Researcher: The target is the thiosulfate sulfurtransferase PspE from Eubacteriales: MEFETISPREIDAYLFREGYVVIDLREPREFRKLHLKGAVCIPYEQLEEGVRFLRNQILILYCERGGTSLMAARELSEKGYRVKTMIGGIQAYQGRNSESYIGGGT

The starting design is a 74-residue minibinder: LQINMVLPGGKLRLQYIIENENIDEKKLEKELEKLEKKLNKKWKKMKEEGKEDEEEMKKIFKKEVKKIEKKVEQ

This is the structural model for those sequences.
Amino acid sequence: MEFETISPREIDAYLFREGYVVIDLREPREFRKLHLKGAVCIPYEQLEEGVRFLRNQILILYCERGGTSLMAARELSEKGYRVKTMIGGIQAYQGRNSESYIGGGT
Amino acid sequence: LQINMVLPGGKLRLQYIIENENIDEKKLEKELEKLEKKLNKKWKKMKEEGKEDEEEMKKIFKKEVKKIEKKVEQ
Repeated sequence: MEFETISPREIDAYLFREGYVVIDLREPREFRKLHLKGAVCIPYEQLEEGVRFLRNQILILYCERGGTSLMAARELSEKGYRVKTMIGGIQAYQGRNSESYIGGGT
Repeated sequence: LQINMVLPGGKLRLQYIIENENIDEKKLEKELEKLEKKLNKKWKKMKEEGKEDEEEMKKIFKKEVKKIEKKVEQ
């Protein structure tokens, strides 16, 4: 099964959208520092098991810079998941839908 | 309100996103904690019996989430 790449400008359309799950593949420490609102943190090493209940969803993957999430998208699509990956990772994201759990809000 | 069921590291976790609804978040967290324990117990039993049934888990999850949404929406 094939997968789609999306630009950082496009990911806002999938945040909070029914039928889509945005997944941050980084470690919890990096997730707490800064992540996209609505994203689920599932580290890459735990990804295959972590998404077993999400087969009916479209998975939007991102990581720090886009390399890991591209590799993960290929792997999951080969297992039958519908997957998109954000090129450039969270470092390339310039929108308003990021948040931090460390800085005390938003 | 979106509630997702994920299985990081083999342990079932429930995650939620409150977008723009009037939701009693403390009550939501309490109800989801109860559901999370119930779902983990059932999933563990399925694994021990060699009869993992992801569709049954999703069916239970969807039904219980609808009940919780009604309890926490104002």

Where do they meet?

Modeller: Every structure and outcome here is computed, and none is measured. The binder's Met5, Leu7, Leu12, Trp43, Glu54, Met57 and Lys58 surround the target's Phe53. The binder's strands also cover target Phe16, Gly38, Val40, Ile42 and Leu54, while its Glu52 and Glu54 pair with target arginines.

Researcher: The binder's Leu7, in a loop, packs against target Glu49, Gly50 and Phe53, with a hydrogen bond between its backbone and Gly50's. What does Leu7Ile do to predicted affinity?

Modeller: It lowers it, and no reliable binding arrangement emerges. Isoleucine is just as greasy but branches nearer the backbone, so shape probably matters here.

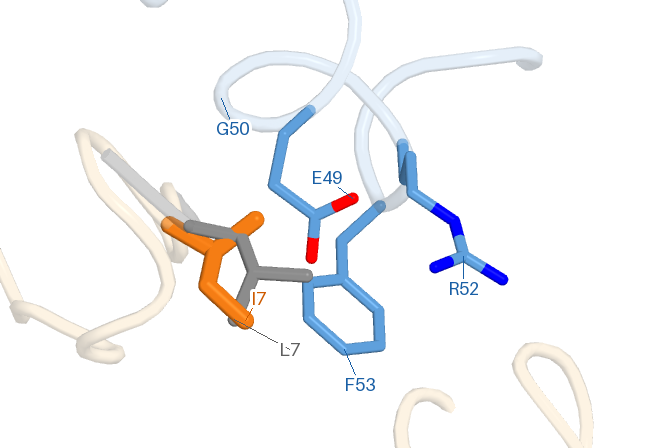
Binder Leu7Ile beside target Glu49, Gly50, Arg52 and Phe53, with the old side chain gray, the new one orange and the target's residues blue. In every panel, a dashed line is a polar contact in that particular model; a bond that most other predictions lack is treated as absent in the text.

Researcher: Next in that binder loop, Pro8 only grazes target Gln46 and Gly50. Is Pro8Val predicted to improve on the best design so far?

Modeller: No, it is a step backward. Valine skims target Cys41, Ile42, Pro43 and Gln46, and the binder's Leu7 loses its packing on Phe53. Proline restricts the backbone, so it may help hold its neighbour in position.

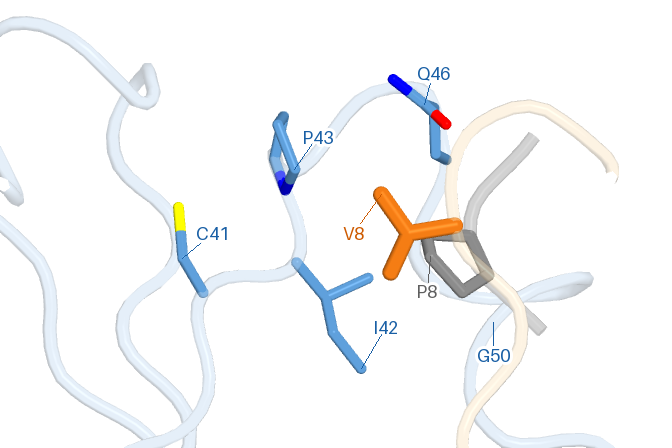
Binder Pro8Val with target Cys41, Ile42, Pro43, Gln46 and Gly50.

Researcher: Back to the binder's Leu7, against target Glu49, Gly50 and Phe53. With Leu7His, is predicted binding tightened or loosened?

Modeller: Loosened, by the look of it, and the binder's placement becomes uncertain. A flat, polar ring is probably a poor substitute for leucine's flexible hydrocarbon.

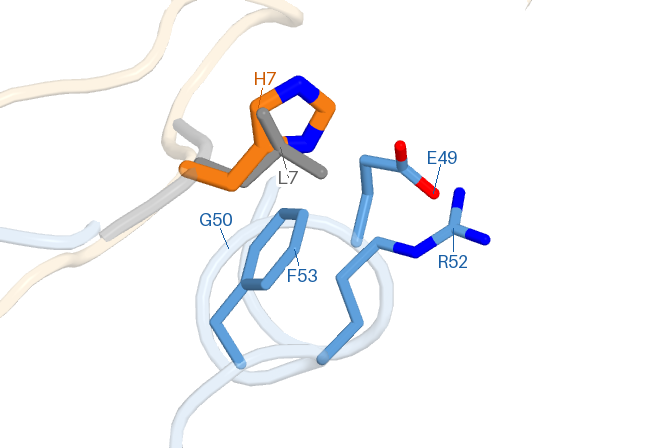
Binder Leu7His with target Glu49, Gly50, Arg52 and Phe53.

Researcher: Glu54, in the binder's second helix, packs against target Arg52 and Phe53 and forms salt bridges with Arg52 and Arg55. Does Glu54Lys compromise predicted binding?

Modeller: Yes, severely. No dependable complex is predicted. The change puts a positive charge next to positive arginines, likely turning attraction into repulsion.

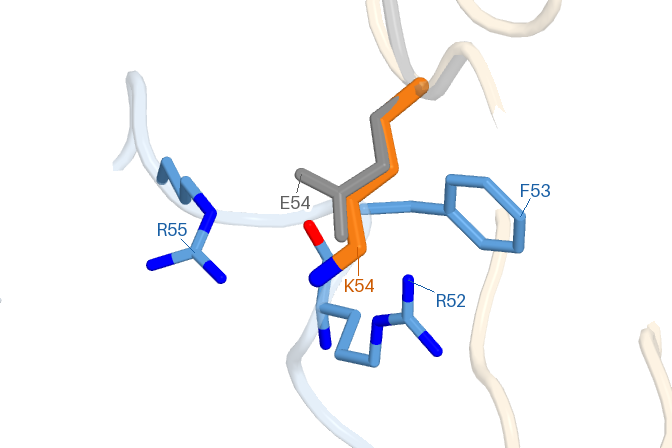
Binder Glu54Lys, laid onto the earlier design's pose, with target Arg52, Phe53 and Arg55.

Researcher: Take the same binder glutamate, paired with target Arg52 and Arg55. Would you class Glu54Gln as affinity-enhancing, affinity-reducing or neutral?

Modeller: Strongly affinity-reducing in the prediction, again with no trustworthy placement. Glutamine keeps roughly the same shape and can hydrogen-bond, but is uncharged. That suggests the negative charge itself is needed, and that repulsion is only part of lysine's problem.

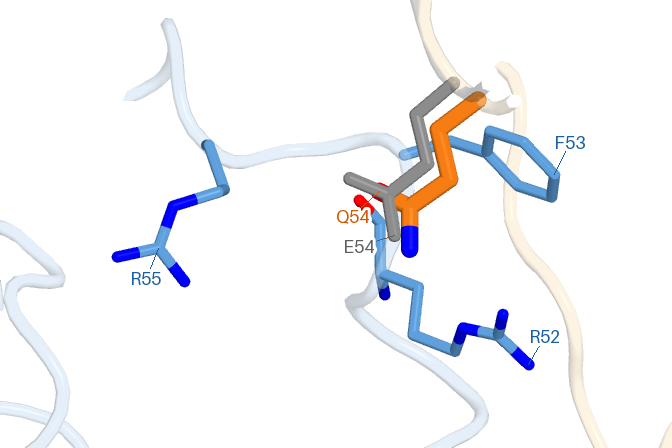
Binder Glu54Gln with target Arg52, Phe53 and Arg55.

Researcher: Next door, the binder's Glu55 has no consistent contact with the target. What does Glu55Gln do to predicted affinity?

Modeller: It leaves it about unchanged, so the starting design stays. Glutamine finds no lasting partner either. Charge on this helix seems to count where it meets the target's arginines directly.

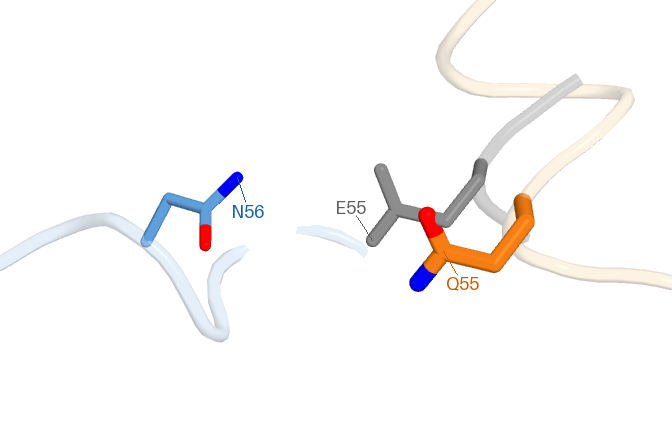
Binder Glu55Gln with target Asn56.

Researcher: Consider Leu7Phe, replacing the binder leucine that lies on target Glu49, Gly50 and Phe53. Is that a predicted improvement?

Modeller: No, it does worse, and the complex is poorly defined. Aromatic rings can pack well together, but this one may be too bulky and rigid for the space leucine fills.

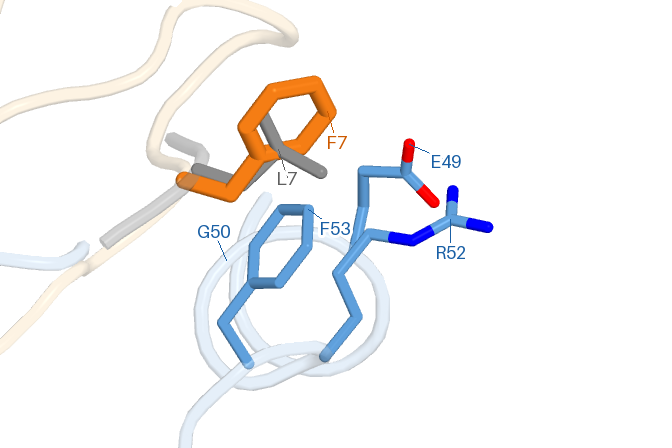
Binder Leu7Phe with target Glu49, Gly50, Arg52 and Phe53.

Researcher: Leu12, another binder loop residue, rests on target Phe53. Does Leu12Glu tighten or loosen the modelled binding?

Modeller: It loosens it greatly, leaving no convincing bound arrangement. Although arginines are nearby, this position faces a hydrophobic ring, where a carboxylate would probably give up water without gaining a partner.

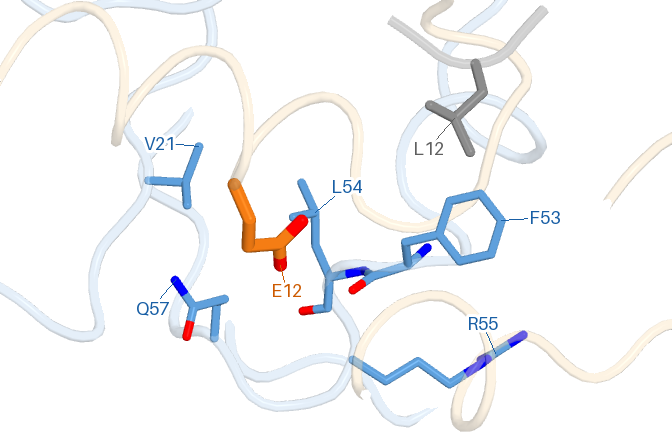
Binder Leu12Glu, laid onto the earlier design's pose, with target Val21, Phe53, Leu54, Arg55 and Gln57.

Researcher: The binder's Gly9, also in the loop, just brushes target Gln46. Does Gly9Tyr compromise predicted binding?

Modeller: Yes, badly, and the binder no longer settles reliably on the target. So faint a contact doesn't explain that. The loop may need a backbone bend that glycine makes easily, or lack room for tyrosine.

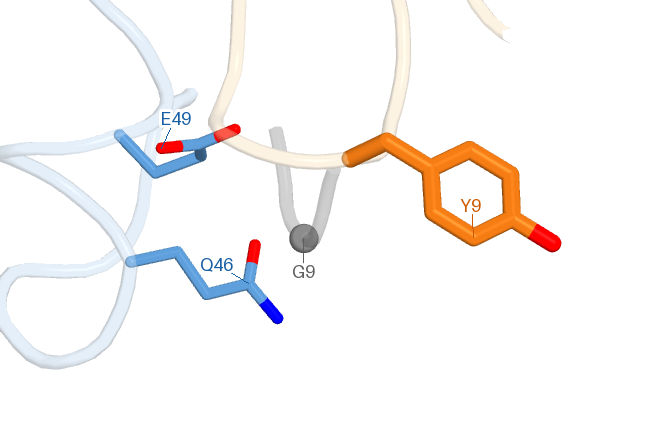
Binder Gly9Tyr, laid onto the earlier design's pose, with target Gln46 and Glu49.

Researcher: Glu19, in a loop after the binder's second strand, lightly touches target Phe16. How would you classify Glu19Ala?

Modeller: Neutral, as predicted, so it isn't kept. Alanine makes no stable contact, while the binder's Gln2 gains a hydrogen bond to the backbone of target Tyr20. The glutamate apparently contributes little.

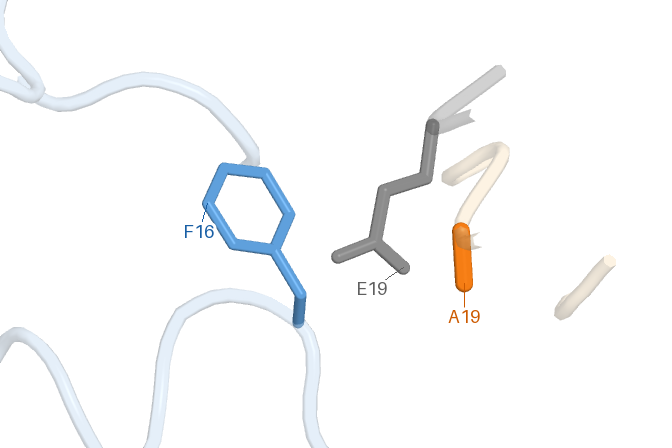
Binder Glu19Ala with target Phe16.

Researcher: What about Leu7Thr, at the binder position packed against target Glu49, Gly50 and Phe53? What happens to predicted affinity?

Modeller: It drops. Threonine keeps the backbone bond to Gly50 and the contact with Phe53, and hydrogen-bonds to Glu49's backbone, but leucine's packing on Glu49 and Gly50 is gone. Taken with isoleucine, histidine and phenylalanine, this suggests leucine's particular fit is hard to replace.

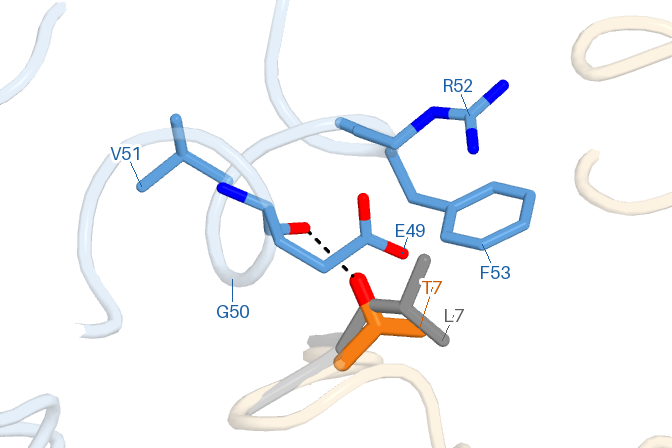
Binder Leu7Thr with target Glu49, Gly50, Val51, Arg52 and Phe53.

Researcher: Gln2, on the binder's first strand, hydrogen-bonds to the backbone of target Phe16. Is Gln2Lys predicted to beat the best design so far?

Modeller: Yes, it is an improvement, and it is carried forward. Lysine bonds instead to the backbone of target Arg17 and Tyr20. Its long side chain ends in a charged hydrogen-bond donor, which probably suits the carbonyl oxygens there.

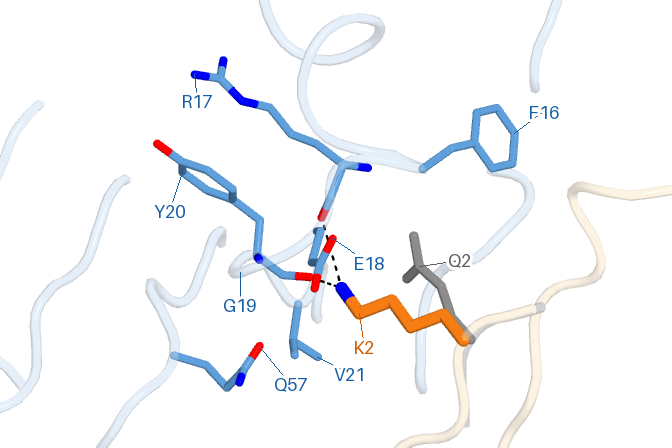
Binder Gln2Lys with target Phe16, Arg17, Glu18, Gly19, Tyr20, Val21 and Gln57.

Researcher: On the same binder strand, Met5 packs against target Phe53. With Lys2 in place, does Met5Leu tighten or loosen predicted binding?

Modeller: It appears to loosen it. Leucine still packs on Phe53, so the contacts don't explain the loss. Methionine's unbranched chain and polarizable sulfur may fit the ring better.

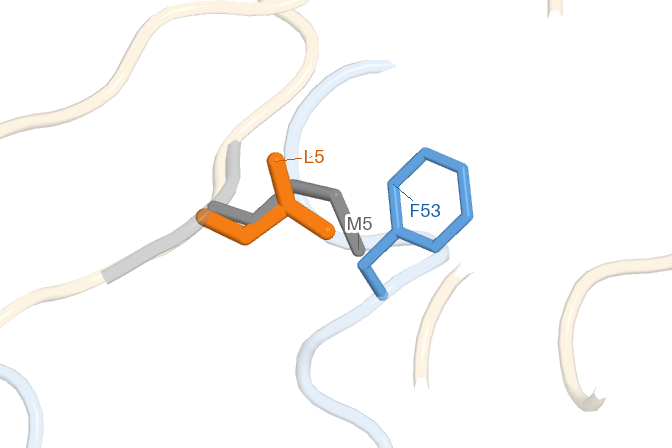
Binder Met5Leu with target Phe53.

Researcher: In the best design so far, the binder's Pro8 sits at the fringe of target Ile42, Gln46 and Gly50. Does Pro8Leu compromise predicted binding?

Modeller: Yes, it does. Leucine packs on Ile42, and the binder's Gly9 gains a backbone hydrogen bond to Gln46, but these don't compensate. As with valine, losing proline's constraint on the loop may be the cost.

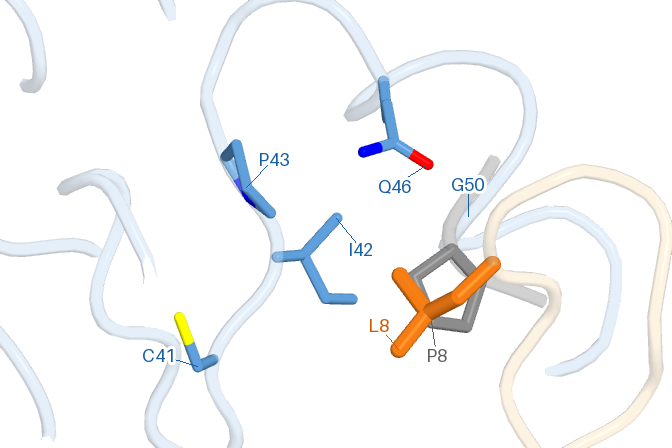
Binder Pro8Leu with target Cys41, Ile42, Pro43, Gln46 and Gly50.

Researcher: Return to the binder's Glu19, in marginal contact with target Phe16. Is Glu19Leu enhancing, reducing or neutral?

Modeller: It is predicted to enhance affinity, and is kept alongside Lys2. Leucine packs on Phe16, and the binder's Gln15 gains a hydrogen bond to the backbone of target Gly38. Since alanine was neutral on the starting design, the gain probably comes from a hydrophobic side chain long enough to reach the ring, more than from removing the charge.

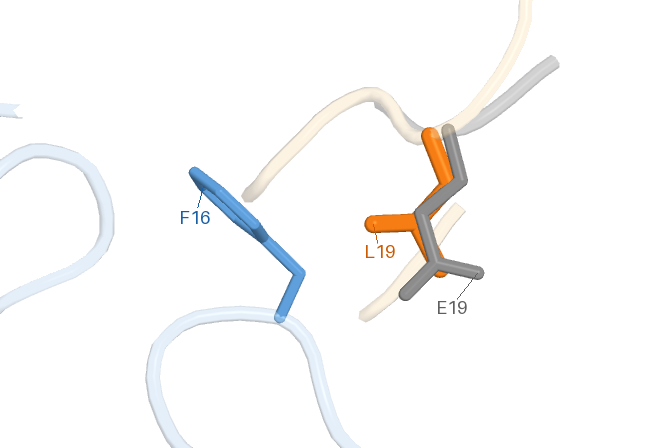
Binder Glu19Leu with target Phe16.

Researcher: With Lys2 and Leu19 both present, the binder's Pro8 still grazes target Ile42, Gln46 and Gly50. What does Pro8Leu do to predicted affinity here?

Modeller: It lowers it again. The Ile42 packing and the bond from binder Gly9 to target Gln46 reappear, but the binder's Leu7 now loses its packing on Gly50 and Phe53. That supports the idea that proline positions the loop.

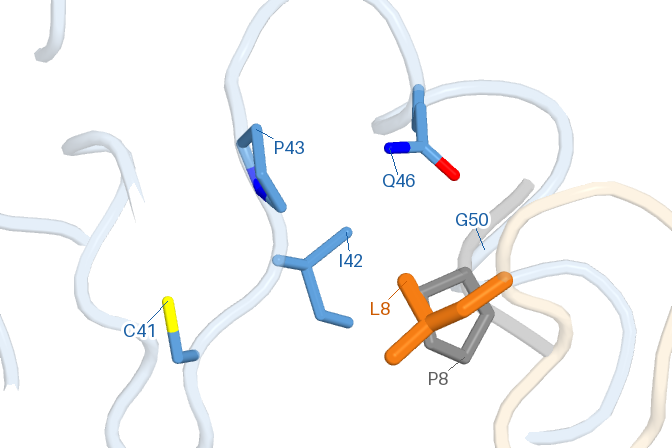
Binder Pro8Leu with target Cys41, Ile42, Pro43, Gln46 and Gly50.

Researcher: On that same design, the binder's Met5 lies against target Phe53. Is Met5Leu a predicted improvement?

Modeller: No, it is a step backward here too. Contact with Phe53 persists, so the cause remains unclear, though a subtler difference in fit is plausible.

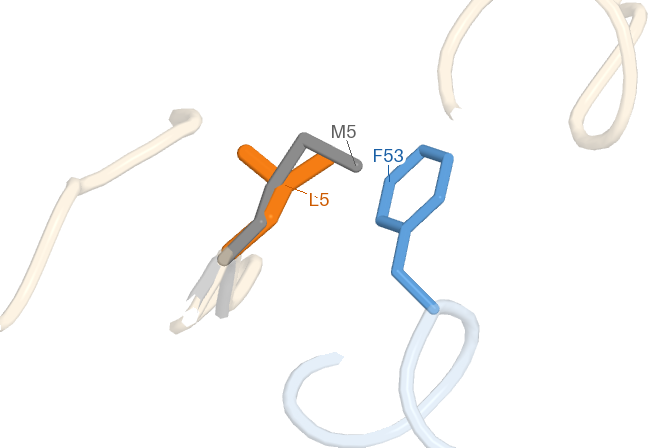
Binder Met5Leu with target Phe53.

Researcher: Which design is best overall?

Modeller: The one carrying Gln2Lys and Glu19Leu, which is predicted to bind far better than the start, with a confidently modelled interface: LKINMVLPGGKLRLQYIILNENIDEKKLEKELEKLEKKLNKKWKKMKEEGKEDEEEMKKIFKKEVKKIEKKVEQ

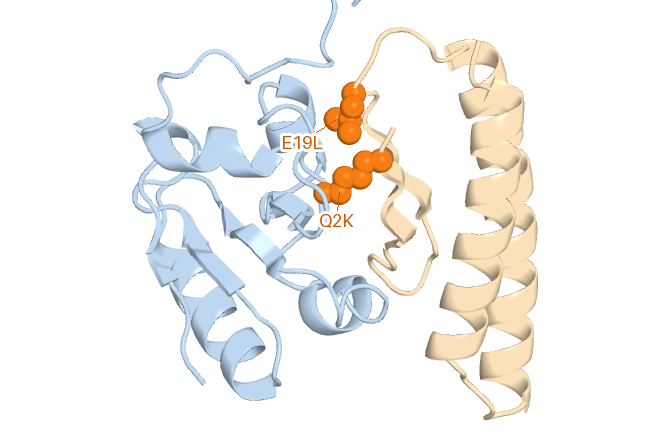
The whole final complex, with the target pale blue, the binder pale orange and the side chains that differ from the start as orange spheres.

Researcher: So what does this target want from a binder?

Modeller: The predictions favor hydrophobic, closely fitted side chains around target Phe53, particularly the binder's Met5, Leu7 and Leu12. They favor a negative charge at binder position 54, facing target Arg52 and Arg55, and a loop that keeps Pro8 and Gly9. At the other end of the site, they favor lysine at binder position 2 for the backbone of target Arg17 and Tyr20, and leucine at 19 for target Phe16. The binder's Val6, Ile17, Trp43, Glu52, Met57 and Lys58 also make contacts, but their importance is untested.

The predictions argue against a neutral or positive residue at binder position 54, an acid at 12, a bulky ring at 9, and trading away Pro8 for extra contacts. Even similar hydrophobic replacements at 5 and 7 fare worse, so shape appears to matter as well as greasiness.